A tryptophan, set in a loop between a helix and a strand, marked one end of the binding site on this target, a bacterial stress responsive alpha-beta barrel domain protein. The rest of the site was mostly helical, with aliphatic side chains flanked by charged ones. The binder was a nanobody.

Target sequence: MFVHTVFFWLKHPENQADRDALRAGLESLKGINDITTAYIGVPADTRRPVIDHSYDFSLTFVFGDKDAHDRYQIHPVHLEFVSECSHLWERVQVYDAVS

Starting nanobody: QVQLQESGGGLVQAGGSLRLSCAASGRTDSIYVTGWFRQAPGKEREFVAAISWDGSSTNYADSVKGRFTISRDNAKNTVYLQMNSLKPEDTAVYYCAALGYTGGNYPPLYWGQGTQVTVSS

This is the structural model for those sequences.
Amino acid sequence: MFVHTVFFWLKHPENQADRDALRAGLESLKGINDITTAYIGVPADTRRPVIDHSYDFSLTFVFGDKDAHDRYQIHPVHLEFVSECSHLWERVQVYDAVS
Amino acid sequence: QVQLQESGGGLVQAGGSLRLSCAASGRTDSIYVTGWFRQAPGKEREFVAAISWDGSSTNYADSVKGRFTISRDNAKNTVYLQMNSLKPEDTAVYYCAALGYTGGNYPPLYWGQGTQVTVSS
Repeated sequence: MFVHTVFFWLKHPENQADRDALRAGLESLKGINDITTAYIGVPADTRRPVIDHSYDFSLTFVFGDKDAHDRYQIHPVHLEFVSECSHLWERVQVYDAVS
Repeated sequence: QVQLQESGGGLVQAGGSLRLSCAASGRTDSIYVTGWFRQAPGKEREFVAAISWDGSSTNYADSVKGRFTISRDNAKNTVYLQMNSLKPEDTAVYYCAALGYTGGNYPPLYWGQGTQVTVSS
């Protein structure tokens, strides 16, 4: 199992049009067939020093294996998402895990 | 920062072949997907093919499957699109695109300037 987790920091996090655009882009990715489980989220209302709640959106996609994840990365829907939405964020952080 | 330069476009008769090249320079160690798109006059840009950084995964548009092959040469930081059995409907400007460095920078998608492919009947 391959778990792809991404955190996004917007350039203008209080701009609702930008938030709506990024959310719509992230939701469009869920249609890619290789994704077995998909969550799009925002920081939870939790407060401990170890918790990083500075990001604006999170994405968690589960794939059957690395090959499925690599097909997602080259999928036209994913490339279109980056093309249309990458101007919205100032930072992205990725964590990939296997089990 | 990544820069992409396409080459290999030109005029060819239907049924012929061309090989496009996309040479990357700059932070090429940050590239993990390279792809080709094309745009004919008056039409929307469309996906053609893409390849992962290690070459293990490829994807093709249905309209080019069996005729086009994407490949990479990591030593040269170059991705190729071998186009066989060309048809007049393959006429377009072909653009190379790359997904690159993900650690705290944006935008990660880089585009080349395009190379014209014209297929005469």

All structures and shifts in binding described here were computed, and none was checked by experiment. Numbering runs sequentially along each chain rather than by an antibody scheme.

At the start, the binder's V33, F37, F47 and L99 gathered around target L79, while its CDR2 loop lay against target D70 and I74 and its CDR3 loop reached the tryptophan, W89. Each trial altered the best design so far, called the parent.

Trial 1 changed A to I at position 50 and N to F at position 59, two CDR2 residues that rested on target I74. Introduced into the binder, the pair compromised its predicted affinity. The variant could not be placed reliably on the target, so crowding around I74 by two larger side chains was only a possible cause.

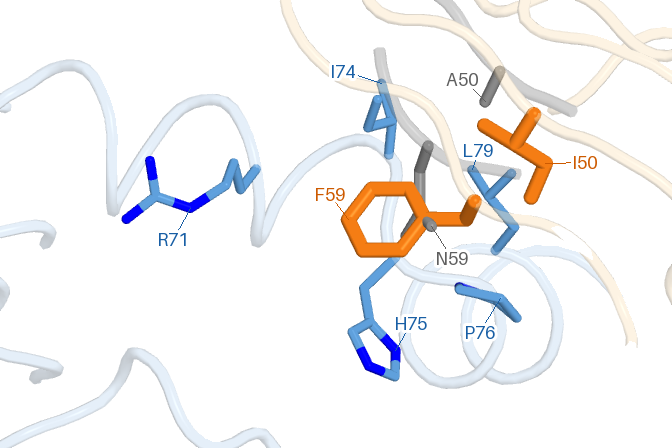
A to I at position 50 and N to F at position 59, with old side chains gray, new ones orange, and target residues including I74, P76 and L79 blue. Throughout, dashed lines are the polar contacts of just the one model drawn; the text counts only contacts that most of the models share.

Trial 2 changed N to S at position 59 and L to G at position 109. The asparagine had touched target I74, and the CDR3 leucine target V82 and S83. Introducing both lowered the predicted affinity. No dependable pose emerged, though glycine would presumably have removed hydrophobic cover from the helix.

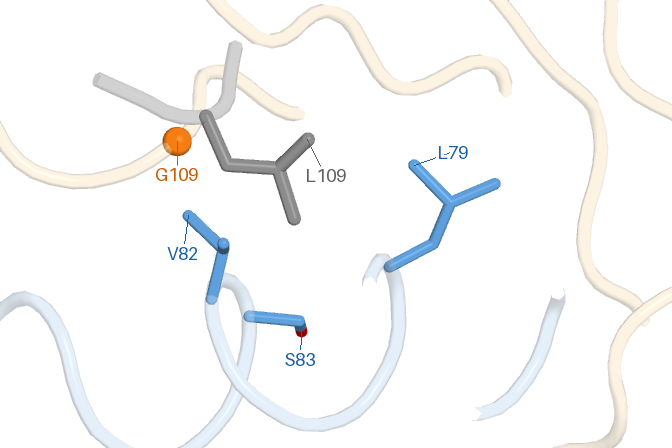
L to G at position 109, with target L79, V82 and S83.

Trial 3 changed V to M at position 33, S to E at position 52 and T to M at position 102. The CDR1 valine had nestled among target Q73, I74 and L79, the serine had grazed I74, and the threonine had no steady partner. Together the changes were predicted to be detrimental to binding. The pose was uncertain; methionine may have fitted poorly where compact valine had sat.

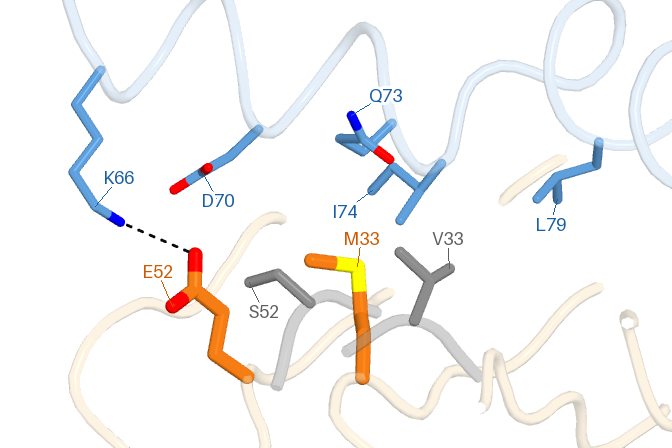
V to M at position 33 and S to E at position 52, with target D70, Q73, I74 and L79.

Trial 4 changed G to K at position 104, Y to W at position 106 and P to G at position 107, in a CDR3 stretch that skimmed the target between S86 and V92. The variant was predicted to bind about as well as the parent, which was kept. The new tryptophan lay against target V6, F8, W89 and V92, but binder V33 left target Q73. Lost packing or a looser loop may have offset the gain.

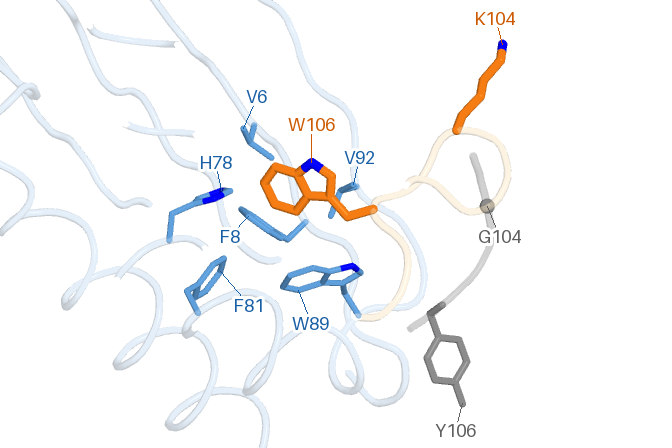
Y to W at position 106 and G to K at position 104, with the old binder overlaid on the new pose and target V6, F8, W89 and V92.

Trial 5 changed only A to F at position 50, beside target I74. With phenylalanine there, the binder's expected affinity fell. No reliable structure resulted, but together with trial 1 this suggested little room for a large side chain.

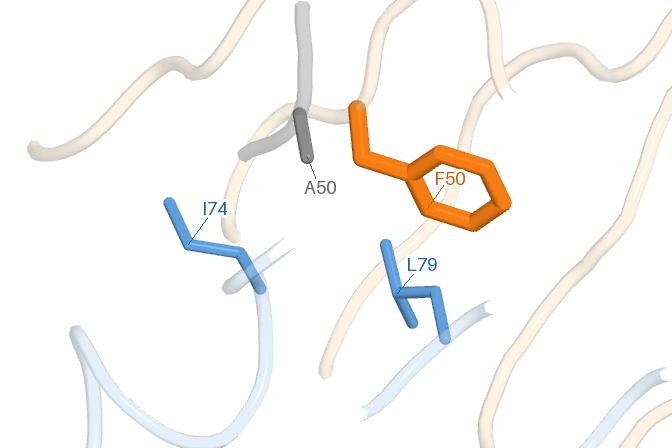
A to F at position 50, with target I74 and L79.

Trial 6 changed S to E at position 57, T to W at position 58 and G to Y at position 104. The serine had rested on target D70, while the others brushed I74 and the target strand, respectively. These changes conserved the predicted affinity and were not kept. Binder E57 formed a salt bridge with target R71 but approached target D67, so attraction and repulsion may have cancelled. The tryptophan hardly engaged, and the tyrosine met target R91.

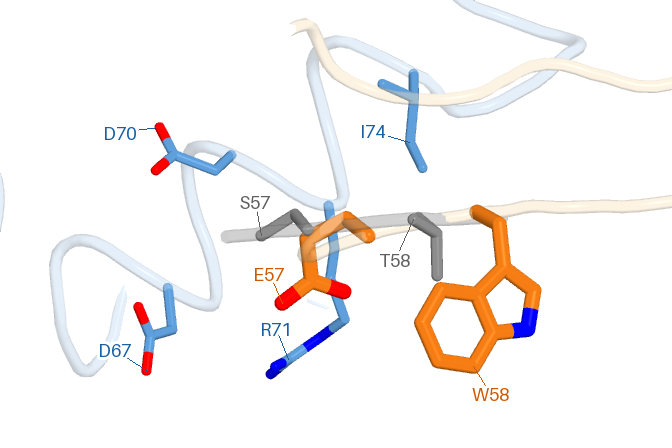
S to E at position 57 and T to W at position 58, with target D67, D70, R71 and I74.

Trial 7 changed N to Y at position 59, which lay on target I74. Introducing tyrosine kept the predicted affinity level, and the parent stayed. The ring covered target I74, H75 and P76, and the residue hydrogen-bonded to the R71 backbone. Binder F37 lost target L79, however, perhaps evening the balance.

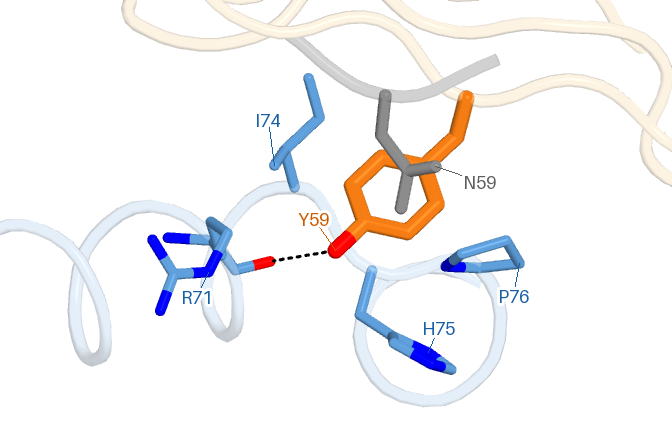
N to Y at position 59, with target R71, I74, H75 and P76.

Trial 8 changed S to R at position 56 and G to R at position 104. The serine had grazed target D70, and the glycine target E90 through V92. Applied to this binder, the pair was predicted to be beneficial, and the variant became the parent. Binder R56 formed a salt bridge with target D67, while R104 made a backbone hydrogen bond with target V92 despite the nearby positive R91. Binder R45 and Y101 also gained hydrogen bonds to target S83 and Q73. Complementing the acidic patch plausibly helped, but neither arginine was tested alone.

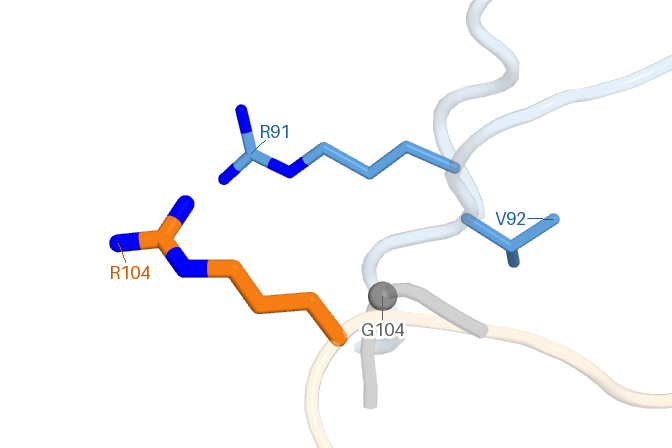
G to R at position 104, with target R91 and V92.

Trial 9 changed P to R at position 108, which in this parent only brushed target V82 and S86. The variant was a far stronger predicted binder and became the parent. Arginine touched the same residues just as lightly, so its own contacts did not explain the result. Elsewhere, binder L99 gained packing on target L79, and N105 met target R91 and paired with the V92 backbone, although some other contacts lapsed. Removing the rigid proline may have let CDR3 settle against the strand.

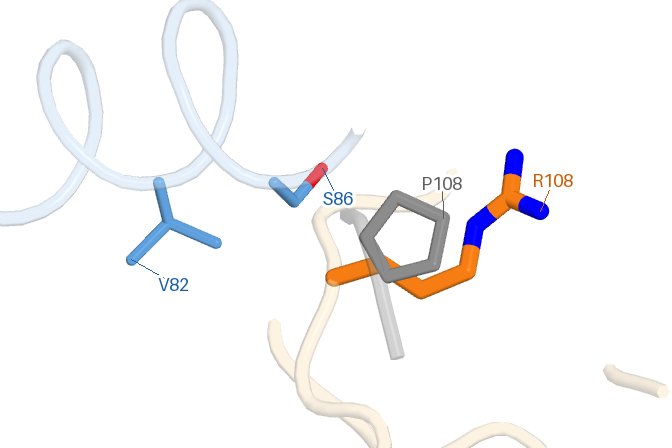
P to R at position 108, with target V82 and S86.

Trial 10 changed S to I at position 57, G to A at position 100 and Y to P at position 106. The serine had touched target D70 and the glycine nothing consistently; the tyrosine had lain on target W89 and hydrogen-bonded to K11 and the S86 backbone. With all three, expected affinity held steady, and the parent remained. Isoleucine extended to target R71 and I74, while proline kept only W89, suggesting a gain in CDR2 traded against a loss in CDR3.

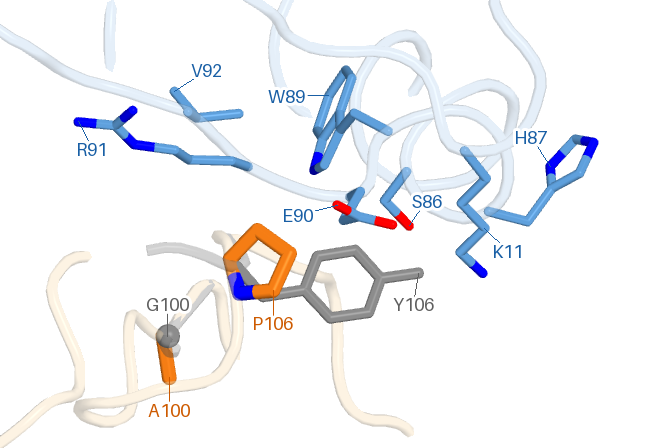
Y to P at position 106 and G to A at position 100, with target K11, S86 and W89.

Trial 11 changed N to D at position 105 and L to Y at position 109. The asparagine had packed against target R91 and hydrogen-bonded to V92 and Q93, and the leucine had touched target S83. Introduced together, they severely compromised predicted affinity, leaving no trustworthy pose. Aspartate lacks the amide's hydrogen-bond donor, and tyrosine may have crowded the helix; either could have been responsible.

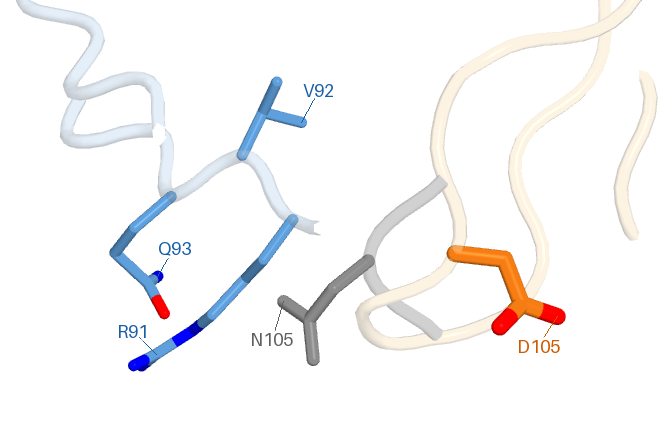
N to D at position 105, with target R91, V92 and Q93.

Trial 12 changed Y to T at position 106 and L to V at position 109. The tyrosine had engaged target K11, S86 and W89, and the leucine S83. Introducing these smaller residues sharply lowered predicted affinity. Threonine retained only target W89, and valine touched V82 and S83. Lost hydrogen bonds may have contributed, but trial 10 had tolerated their loss, so the size of the drop went unexplained.

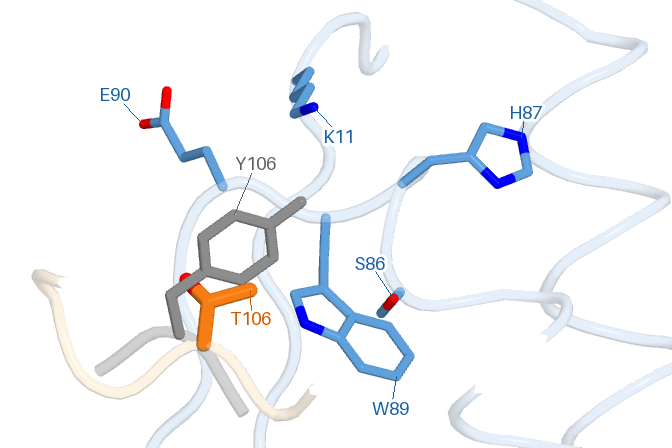
Y to T at position 106, with target K11, S86 and W89.

Trial 13 changed S to R at position 57 and N to S at position 59, which had contacted target D70 and I74, respectively. The combination was predicted to be highly detrimental. The new serine still touched I74, while the arginine bridged to target D67 but came close to target R71. This mirrored trial 6 and suggested that either charge at position 57 met an opposing neighbour, although the serine could have shared the blame.

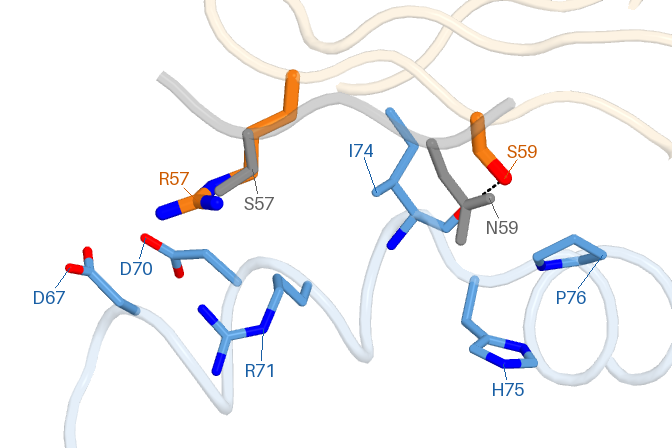
S to R at position 57 and N to S at position 59, with target D67, D70, R71 and I74.

Trial 14 changed S to A at position 57, G to R at position 103 and Y to P at position 106. The serine had met target D70, the glycine nothing steadily, and the tyrosine target K11, S86 and W89. The variant was modelled as an equally effective binder and was not adopted. Alanine stayed on D70, arginine found no partner, and proline lay on target W89 and E90. New hydrogen bonds to target S83 and Q73 perhaps balanced those lost by CDR3.

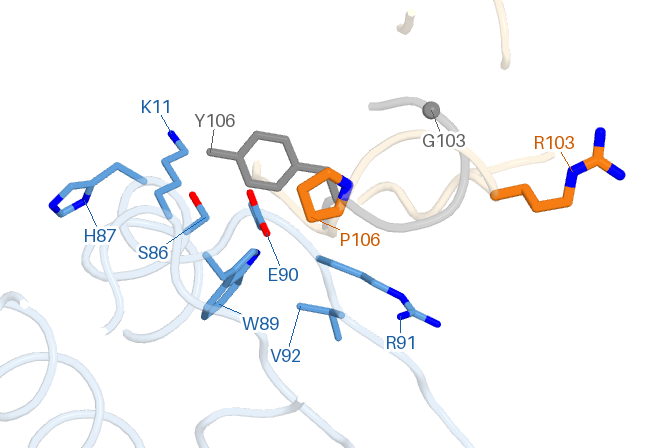
Y to P at position 106 and G to R at position 103, with target S86, W89 and E90.

Trial 15 changed S to I at position 57, Y to G at position 101 and Y to P at position 106. Binder S57 had touched target D70, Y101 had no lasting contact, and Y106 had engaged target K11, S86 and W89. With these changes the expected affinity rose, giving a new parent. Isoleucine spread across target D67, D70, R71 and I74, proline rested on W89 and E90, and binder R56 added a salt bridge to target D70. This variant differed from that of trial 10 only in having glycine at positions 100 and 101, so loop flexibility may have mattered.

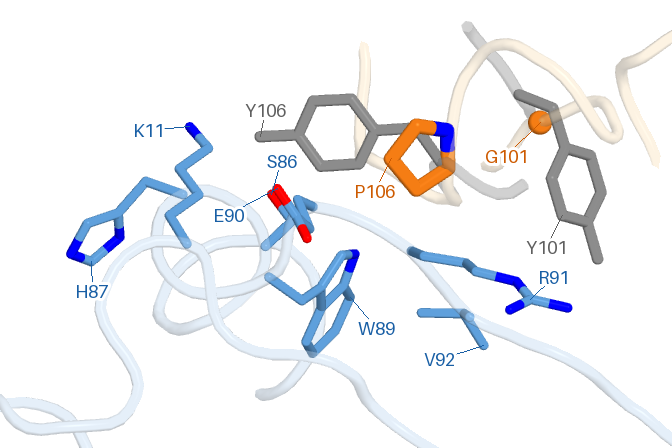
Y to P at position 106 and Y to G at position 101, with target S86, W89 and E90.

Trial 16 changed I to P at position 57, N to I at position 59 and L to Q at position 109. The first two had covered the target helix between D67 and I74, and the leucine target L79 and S83. In the binder, this set greatly compromised predicted affinity. The pose was unresolved, but proline may have distorted CDR2, and polar glutamine may have suited target L79 poorly.

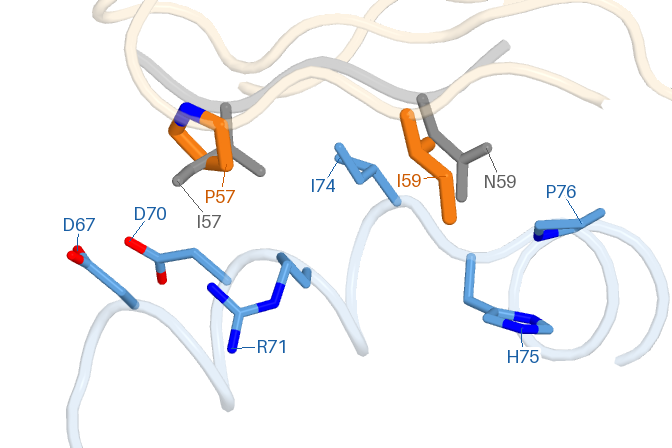
I to P at position 57 and N to I at position 59, with target D67, D70, R71 and I74.

Trial 17 changed I to H at position 57, T to D at position 102 and P to G at position 107. The isoleucine had touched target D67, D70, R71 and I74, and the threonine nothing steadily; the proline had packed against target V92, its backbone hydrogen-bonded to W89. Introducing the three lowered predicted affinity. Histidine hydrogen-bonded to target D67 but lost I74, glycine made only glancing contact, and binder P106 left target W89 and E90. Both loops appeared to have loosened.

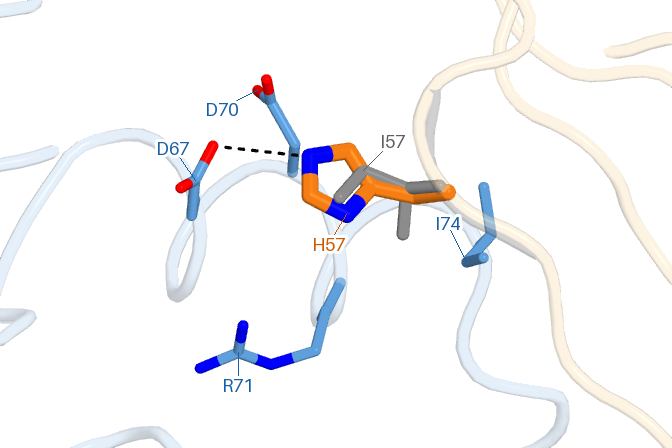
I to H at position 57, with target D67, D70, R71 and I74.

Trial 18 changed D to S at position 29 and T to N at position 34, both in CDR1, and R to Y at position 104. None had a steady target contact in this parent. The set was predicted to be neutral and was not kept. The replacements also stayed clear of the target, which probably explained their small effect.

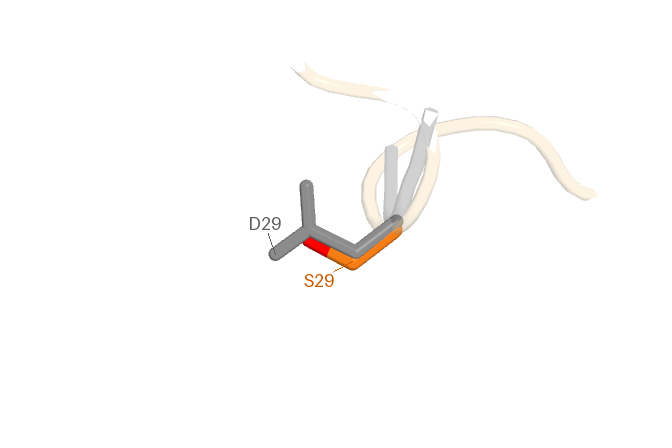
D to S at position 29, with no target residue near enough to draw.

Trial 19 changed I to T at position 51, R to K at position 56 and L to P at position 99. The isoleucine had grazed target I74, the arginine had bridged D67 and D70, and the leucine had covered L79 and V82. The variant was a much weaker predicted binder than the parent. Threonine still grazed I74, but neither lysine nor proline held a contact, and binder V33 lost target L79. Losing salt bridges and hydrophobic packing together was the likely cause.

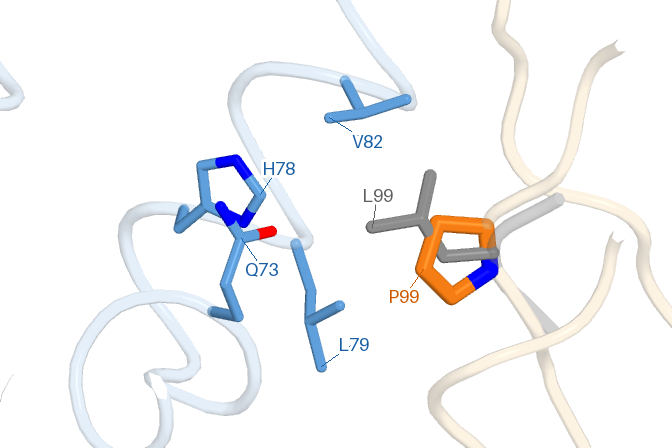
L to P at position 99, with target Q73, H78, L79 and V82.

The best design came from trial 15 and was predicted to bind far better than the start. It carried R56 and R104 from trial 8, R108 from trial 9, and I57, G101 and P106 from trial 15.

Final sequence: QVQLQESGGGLVQAGGSLRLSCAASGRTDSIYVTGWFRQAPGKEREFVAAISWDGRITNYADSVKGRFTISRDNAKNTVYLQMNSLKPEDTAVYYCAALGGTGRNPPRLYWGQGTQVTVSS

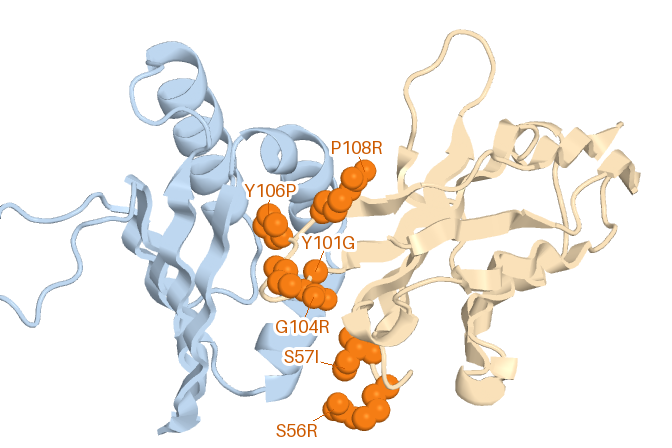
The whole final complex, with the target pale blue, the binder pale orange and side chains that differ from the start as orange spheres.

Overall, the predictions favored hydrophobic cover over target I74, P76, L79 and V82, supplied by binder V33, F37, F47, L99 and L109. Around it they favored arginine facing acidic residues: binder R56 at target D67 and D70, and R45 at target E80. Uncharged isoleucine suited position 57, between opposite target charges, and position 59 accepted asparagine or tyrosine. In CDR3, prolines at 106 and 107 lay against target W89, E90 and V92, with glycine at 101. Arginine in place of proline at 108 was the only gain traced to a single change, probably acting through loop shape.

The predictions disfavored bulk at binder position 50. Less certainly, because the changes came in groups, they argued against replacing V33, R56, L99 or L109, and against aspartate at 105, serine at 59, or arginine, histidine or proline at 57.